# Editing a nanobody against very-short-patch-repair endonuclease

The target is very-short-patch-repair endonuclease: MLSKKLIYQMRSELLSHITDAEIATGNNCARLGYKVIYQQPITTGRKLYFADIYLPDIKTIVECDGGYHFTAKQRRKDGNRSAGIWRLGYHVVRLSNHDARDINKVKAKIDMILRKARGRR

The starting nanobody, numbered sequentially rather than by an antibody scheme: QVQLQESGGGLVQPGGSLRLSCTASESISSLLAIGWYRQISGKERELVARIRKVYGGTDYSDSVKGRFTITRDNTKNTVYLQMNSLKRGDTAVYYCNALKLEGDFVPRIWGQGTQVTVSS

Predicted structure:
Amino acid sequence: MLSKKLIYQMRSELLSHITDAEIATGNNCARLGYKVIYQQPITTGRKLYFADIYLPDIKTIVECDGGYHFTAKQRRKDGNRSAGIWRLGYHVVRLSNHDARDINKVKAKIDMILRKARGRR
Amino acid sequence: QVQLQESGGGLVQPGGSLRLSCTASESISSLLAIGWYRQISGKERELVARIRKVYGGTDYSDSVKGRFTITRDNTKNTVYLQMNSLKRGDTAVYYCNALKLEGDFVPRIWGQGTQVTVSS
């Protein structure tokens, strides 16, 4: 059972390891007009995940391929974790490191996920 | 806006040493990371060394591990790069670089660069 203090300490450690891809992704999302939260803690049942990039206005997680330090990011590759995040109503966008640097591809991926979510209603 | 001022570059013989300094216009303890990139002529900028905010953890490129050491002095808002056992392949323009979280953005902040030339 993790305290709020420990969770924020873990988040701060992850922020200090921010990758070029995460920077590019977050900056491109901000240029598109979204509010951006880096390393957003998300609790699914008893498990804690840190999303690379979170866009609160559209409840969307943006995850980059290839992390720098593996502990928290390895947890996001767990299939059960991904299903838990989806059941909480989060949209999930995955970007390659290459695509993260192209604002048009970032926009297209976000737009595609939101269109699919709207079409499923 | 954070400004970075480099100093300490110059001409040195192979096997020699040089110490670069980078002074920030505001507290370096608030930056996500601060360190050094270099641009070898005809190539893209590459990471050399950096200090991260949390616990002062460091990253080094493989080509400089064991020869270069990055340190910081928060009271002087300065980061240092001690370069030992210099090789001709270390010849480059060395840039100080900082990462700062500014709202929704993480801008990269660059100094103007300082030339390091390793030649006999």

All structures and binding outcomes here are computed predictions, with no measurements behind them.

1. The first round puts tyrosine in place of Arg52, in the binder's CDR2 loop. The starting design, our initial template, has no reliable placement on the target, so the arginine's contacts are unknown. The edit comes out behind in the prediction and is dropped. The variant cannot be placed either, which leaves the cost of trading a positive charge for an aromatic ring unexplained.

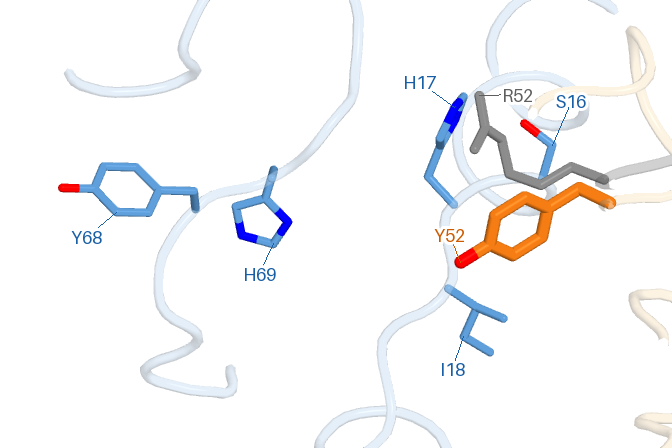
Tyrosine (new, orange) in place of binder Arg52 (old, gray), with target Ser16, His17, Ile18, Tyr68 and His69 in blue. Each close-up shows one of several predicted models, with close polar atoms joined by dashes; the text counts only contacts that most of the models share.

2. Threonine goes in place of Val106, a binder CDR3 residue with no assignable partners. The calculation disfavors it, and valine stays. The pose remains uncertain, but since threonine is close to valine in shape and has a hydroxyl for one methyl group, the position may prefer a nonpolar side chain.

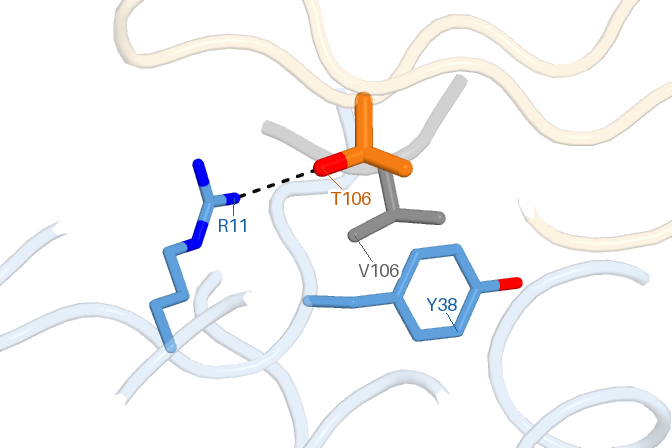
Threonine in place of binder Val106, with the old binder laid onto the new pose and target Arg11 and Tyr38 drawn.

3. The same binder position, its contacts still unknown, receives leucine in place of Val106. The prediction is essentially level, and the template stands. No dependable pose emerges, although tolerance of leucine and a loss with threonine suggest that hydrophobic character matters more here than exact size.

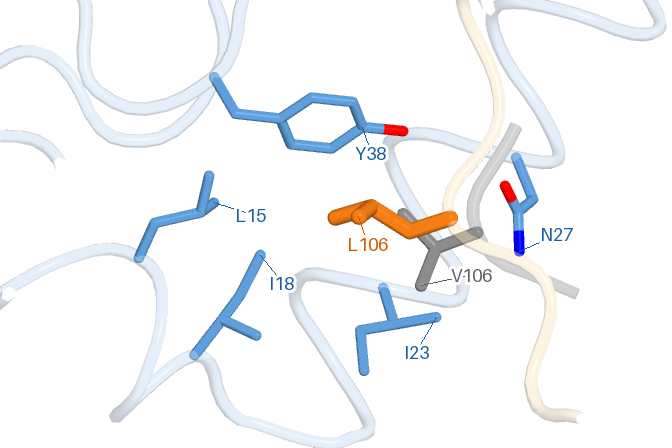
Leucine in place of binder Val106, with target Leu15, Ile18, Ile23, Asn27 and Tyr38.

4. This round tries isoleucine in place of Val54, a binder CDR2 residue whose contacts are undefined. The calculation finds little to choose between them, so valine remains. The variant is no easier to place, and one extra carbon on a branched hydrophobic side chain appears to matter little.

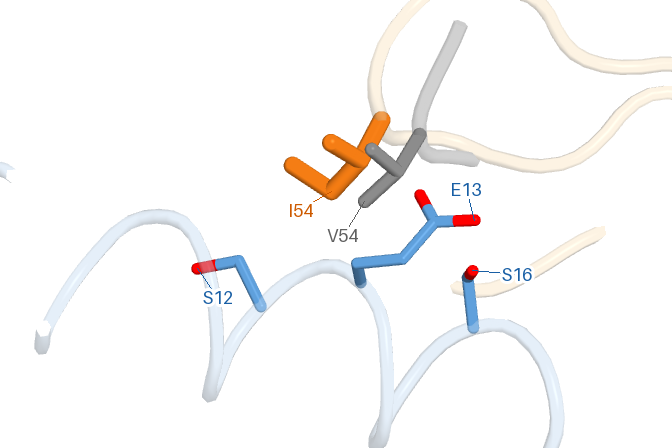
Isoleucine in place of binder Val54, with target Ser12, Glu13 and Ser16.

5. Glycine in place of Asp59 removes an acidic side chain, of unknown contacts, from the binder's CDR2. There is neither a predicted gain nor a loss, and the edit is set aside. With the pose still unresolved, we can infer only that the carboxylate brings this template little net benefit.

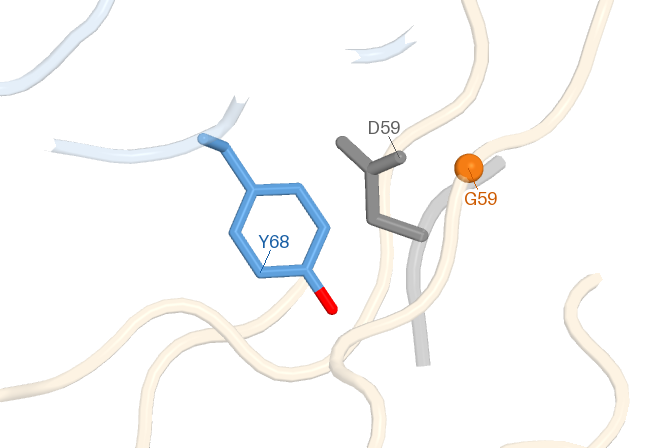
Glycine in place of binder Asp59, with target Tyr68.

6. Aspartate in place of Arg52 reverses the charge of a binder residue whose partners cannot be identified. The result is a predicted loss, and arginine is retained. No trustworthy pose shows whether the opposite charge or the shorter reach is responsible.

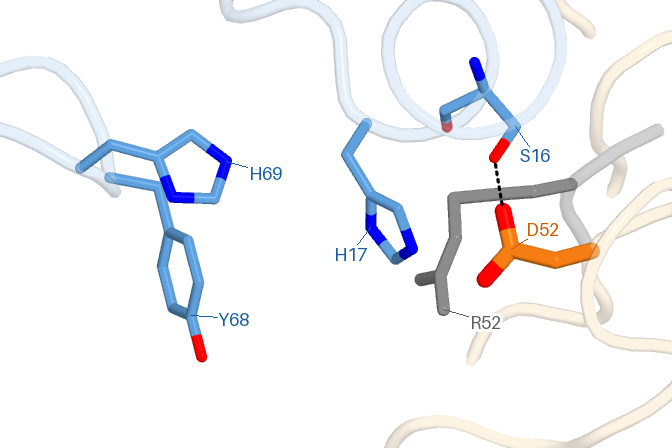
Aspartate in place of binder Arg52, with target Ser16, His17, Tyr68 and His69.

7. Serine in place of Arg52 brings a small, neutral side chain to the same unplaced binder. It is disfavored and discarded, again without a reliable pose. Aromatic, acidic and small polar replacements have all lost ground, suggesting that arginine's length or charge is useful in this template.

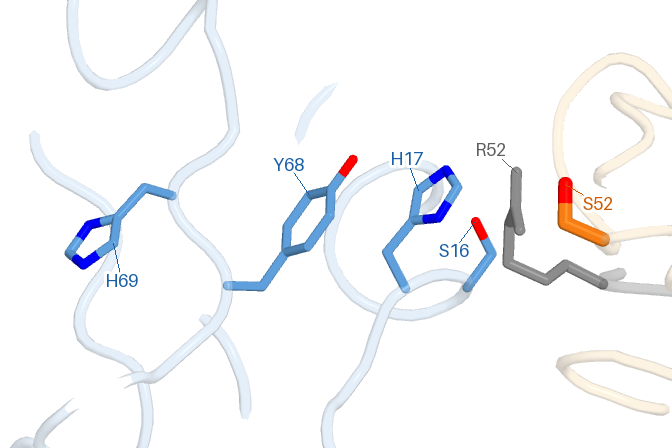
Serine in place of binder Arg52, with target Ser16, His17, Tyr68 and His69.

8. The binder next receives lysine in place of Val54, whose contacts remain undefined. This edit comes out ahead in the prediction, and the variant becomes the template. The nanobody can now be placed on the target, yet Lys54 makes no persistent contact with it, so direct contacts do not explain the gain. Since isoleucine made no difference, a flexible, charged residue may simply suit this part of the loop better than a branched hydrophobic one.

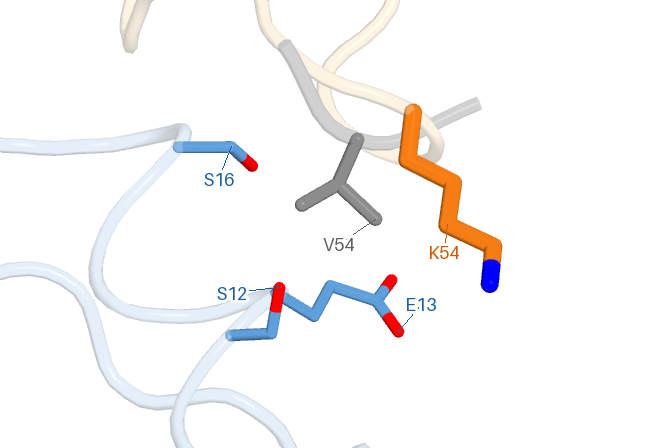
Lysine in place of binder Val54, with target Ser12, Glu13 and Ser16.

9. Tyrosine in place of Arg52 is tried on the new template. Here the binder's arginine donates a hydrogen bond to the backbone of target Ser16 and lies against Ser16 and His17. The predicted loss is large, and arginine stays. The variant has no dependable pose, suggesting that this template relies on the arginine's hold on the target backbone.

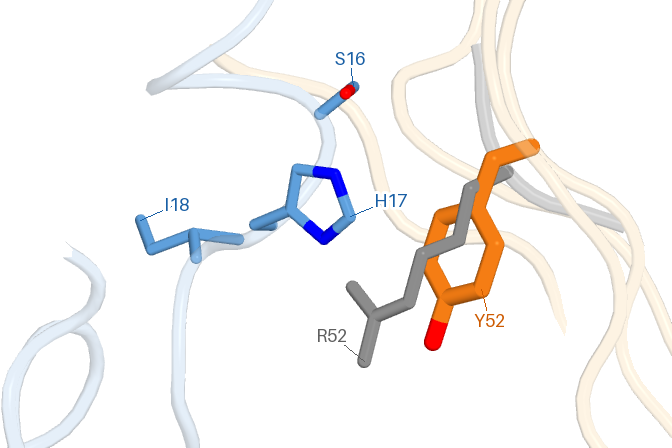
Tyrosine in place of binder Arg52, with the variant laid onto the earlier design's pose and target Ser16, His17 and Ile18 drawn.

10. Alanine in place of Leu101 shortens a binder CDR3 side chain that rests against target Tyr38. The variant comes out far behind in the prediction and is dropped. Its placement becomes uncertain, probably because a lone methyl group cannot cover the aromatic ring as leucine does.

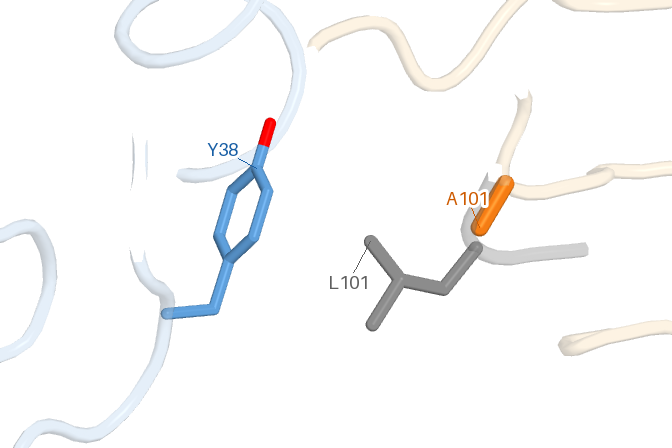
Alanine in place of binder Leu101, with target Tyr38.

11. Methionine goes in place of Leu99, a binder CDR3 residue in contact with target Ile23. The calculation disfavors the edit, so leucine is kept. Methionine still meets Ile23, and the contacts alone do not account for the loss. Branched leucine may fit more snugly, or give up less freedom on binding than the flexible methionine.

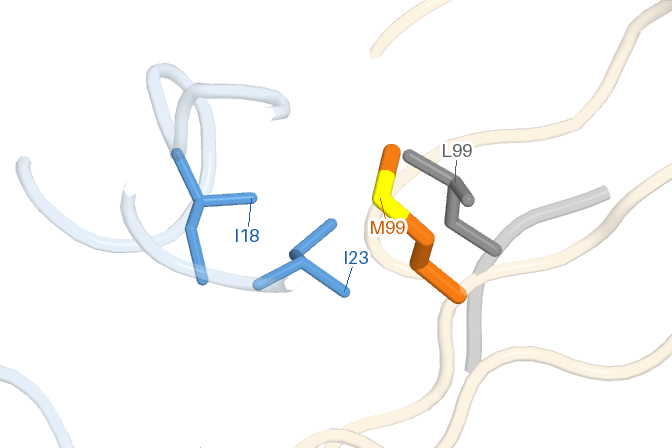
Methionine in place of binder Leu99, with target Ile18 and Ile23.

12. In the binder's CDR1, tryptophan in place of Leu32 enlarges a side chain that sits against target Leu15. A large predicted loss follows, and the template is unchanged. The variant can no longer be positioned reliably. Both residues are hydrophobic, so the likely difficulty is fitting a bulky, rigid indole into the space leucine occupies.

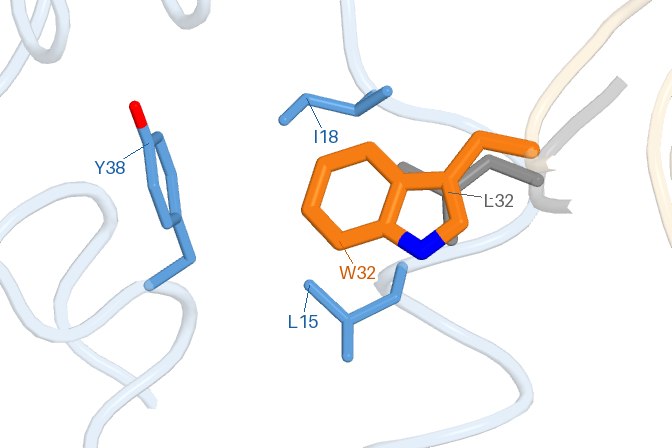
Tryptophan in place of binder Leu32, with target Leu15, Ile18 and Tyr38.

13. This round puts leucine in place of Arg52, the binder residue that touches target Ser16 and His17 and hydrogen-bonds to the Ser16 backbone. Leucine comes out behind in the prediction and is not carried forward. The pose is again uncertain. A hydrocarbon side chain cannot donate a hydrogen bond, which fits the idea that this template needs that polar anchor.

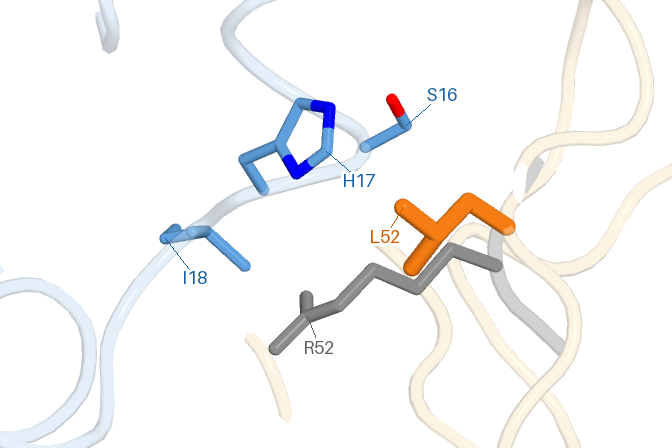
Leucine in place of binder Arg52, with target Ser16, His17 and Ile18.

14. Arginine goes in place of Ala33, a binder CDR1 residue with no consistent target contact. The calculation favors the edit, which joins Lys54 in the template. Arg33 hydrogen-bonds to the backbone of target Ser16 and Ile18, while binder Arg52 gives up its own bond to the Ser16 backbone. The gain probably arises because arginine reaches carbonyl oxygens that alanine cannot, and its guanidinium group can engage two at once.

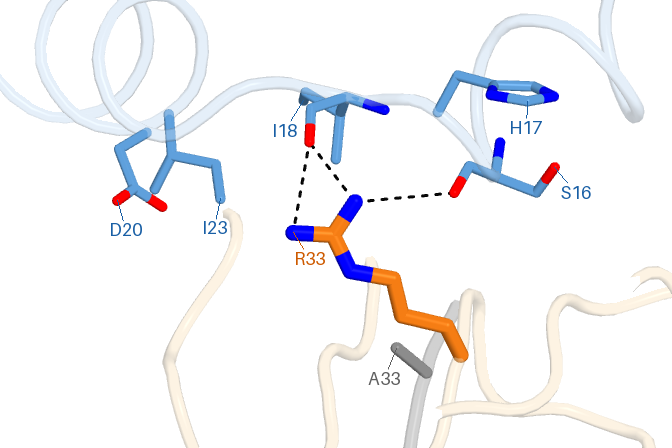
Arginine in place of binder Ala33, with target Ser16, His17, Ile18, Asp20 and Ile23.

15. Tyrosine in place of Arg52 is tried on this template, where the binder's Arg52 lies against target Ser16 and His17 and hydrogen-bonds to His17. The result is a predicted gain, and the variant becomes the template. Tyr52 keeps the packing on both residues, without the hydrogen bond. Elsewhere, binder Leu32 and Lys53 gain backbone hydrogen bonds to target Ser16, and Lys53 also settles against it. This edit was strongly disfavored in round 9, and the only difference between those templates is Arg33. With Arg33 holding the target backbone, position 52 is plausibly free to take a ring that lets the neighboring loops sit closer.

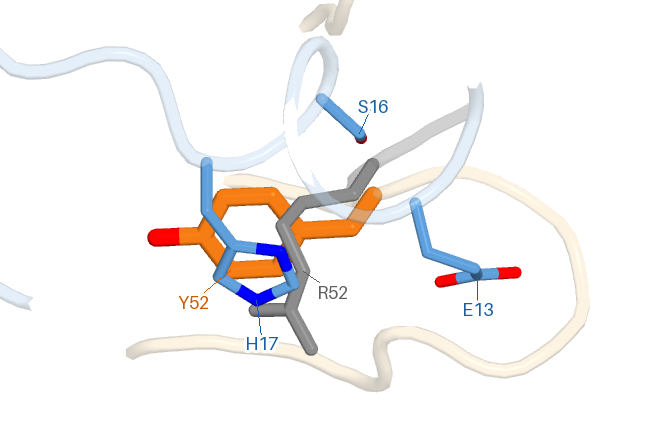
Tyrosine in place of binder Arg52, with target Glu13, Ser16 and His17.

16. Lysine in place of Arg108 alters a binder CDR3 residue that forms a salt bridge with target Asp20. The two designs are about even in the prediction, and arginine remains. Lysine makes the same bridge, suggesting that positive charge matters more here than the group that carries it.

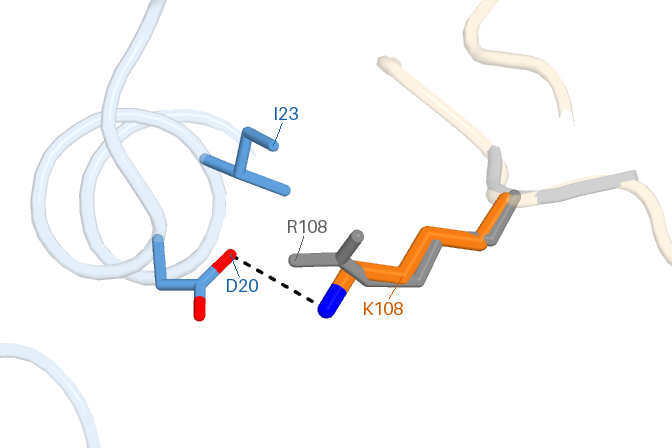
Lysine in place of binder Arg108, with target Asp20 and Ile23.

17. Histidine goes in place of Tyr55, a binder CDR2 residue that only grazes target Glu13. The calculation shows no clear preference, so the template keeps tyrosine. Histidine's contact with Glu13 is just as marginal, and probably neither ring contributes much to the interface.

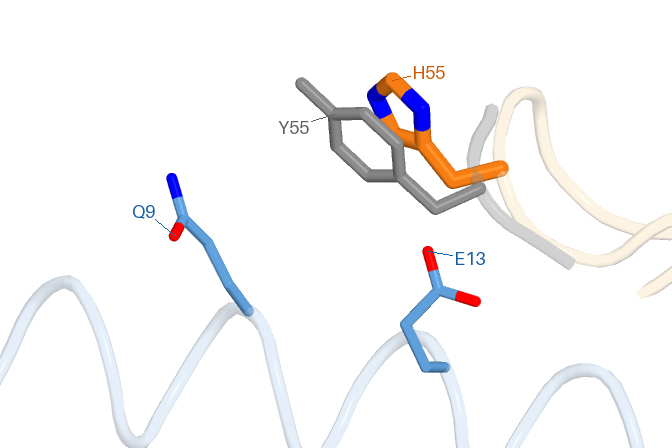
Histidine in place of binder Tyr55, with target Gln9 and Glu13.

The best design is the template from round 15, with arginine in place of Ala33, tyrosine in place of Arg52 and lysine in place of Val54. It comes out far ahead of the starting nanobody in the prediction, and its interface is modelled with confidence.

Its sequence is: QVQLQESGGGLVQPGGSLRLSCTASESISSLLRIGWYRQISGKERELVARIYKKYGGTDYSDSVKGRFTITRDNTKNTVYLQMNSLKRGDTAVYYCNALKLEGDFVPRIWGQGTQVTVSS

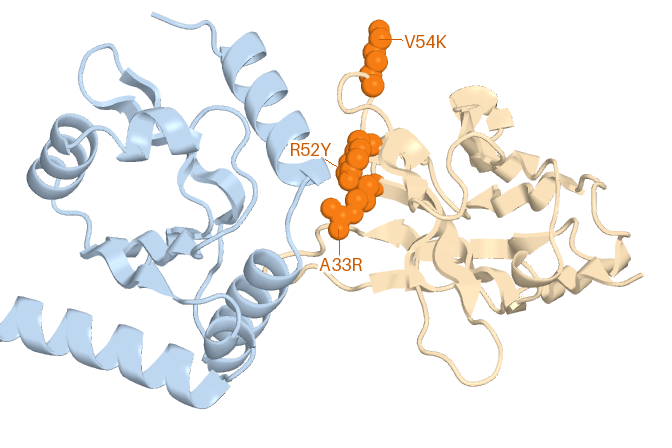
The whole final complex, with the target in pale blue, the binder in pale orange and the side chains that differ from the start as orange spheres.

The predictions favor a binder that engages two areas of this target. The first, from target Glu13 to Ile18, is held largely by hydrogen bonds involving backbone atoms. It calls for a long donor at binder position 33, where arginine reaches the backbone of target Ser16 and Ile18. The backbones of binder Leu32 and Lys53 also bond to target Ser16, and that of binder Gly56 to target Glu13 and His17. At binder position 52, tyrosine is favored once Arg33 is present; without Arg33, arginine leads every replacement tried. Lysine is preferred at binder position 54, despite having no lasting contact.

The second area is covered by CDR3, mostly through packing. Binder Leu99 meets target Ile23, binder Leu101 meets target Tyr38, and binder Val106 touches both while its backbone bonds to target Asn27. Branched hydrophobic side chains appear to suit all three positions. Binder Asp104 lies along target Lys35 and Val36, with hydrogen bonds to Val36 and Tyr38, and binder Phe105 covers target Asn27, Ala30 and Arg31, though neither position was varied. At binder position 108, either arginine or lysine can pair with target Asp20.

In the templates tested, the calculation disfavors tryptophan's bulk at binder position 32, flexible methionine at 99, truncation to alanine at 101 and polar threonine at 106. It also disfavors removing Arg52 before another residue holds the target backbone, so an edit rejected in one template can deserve another try when its neighbors change.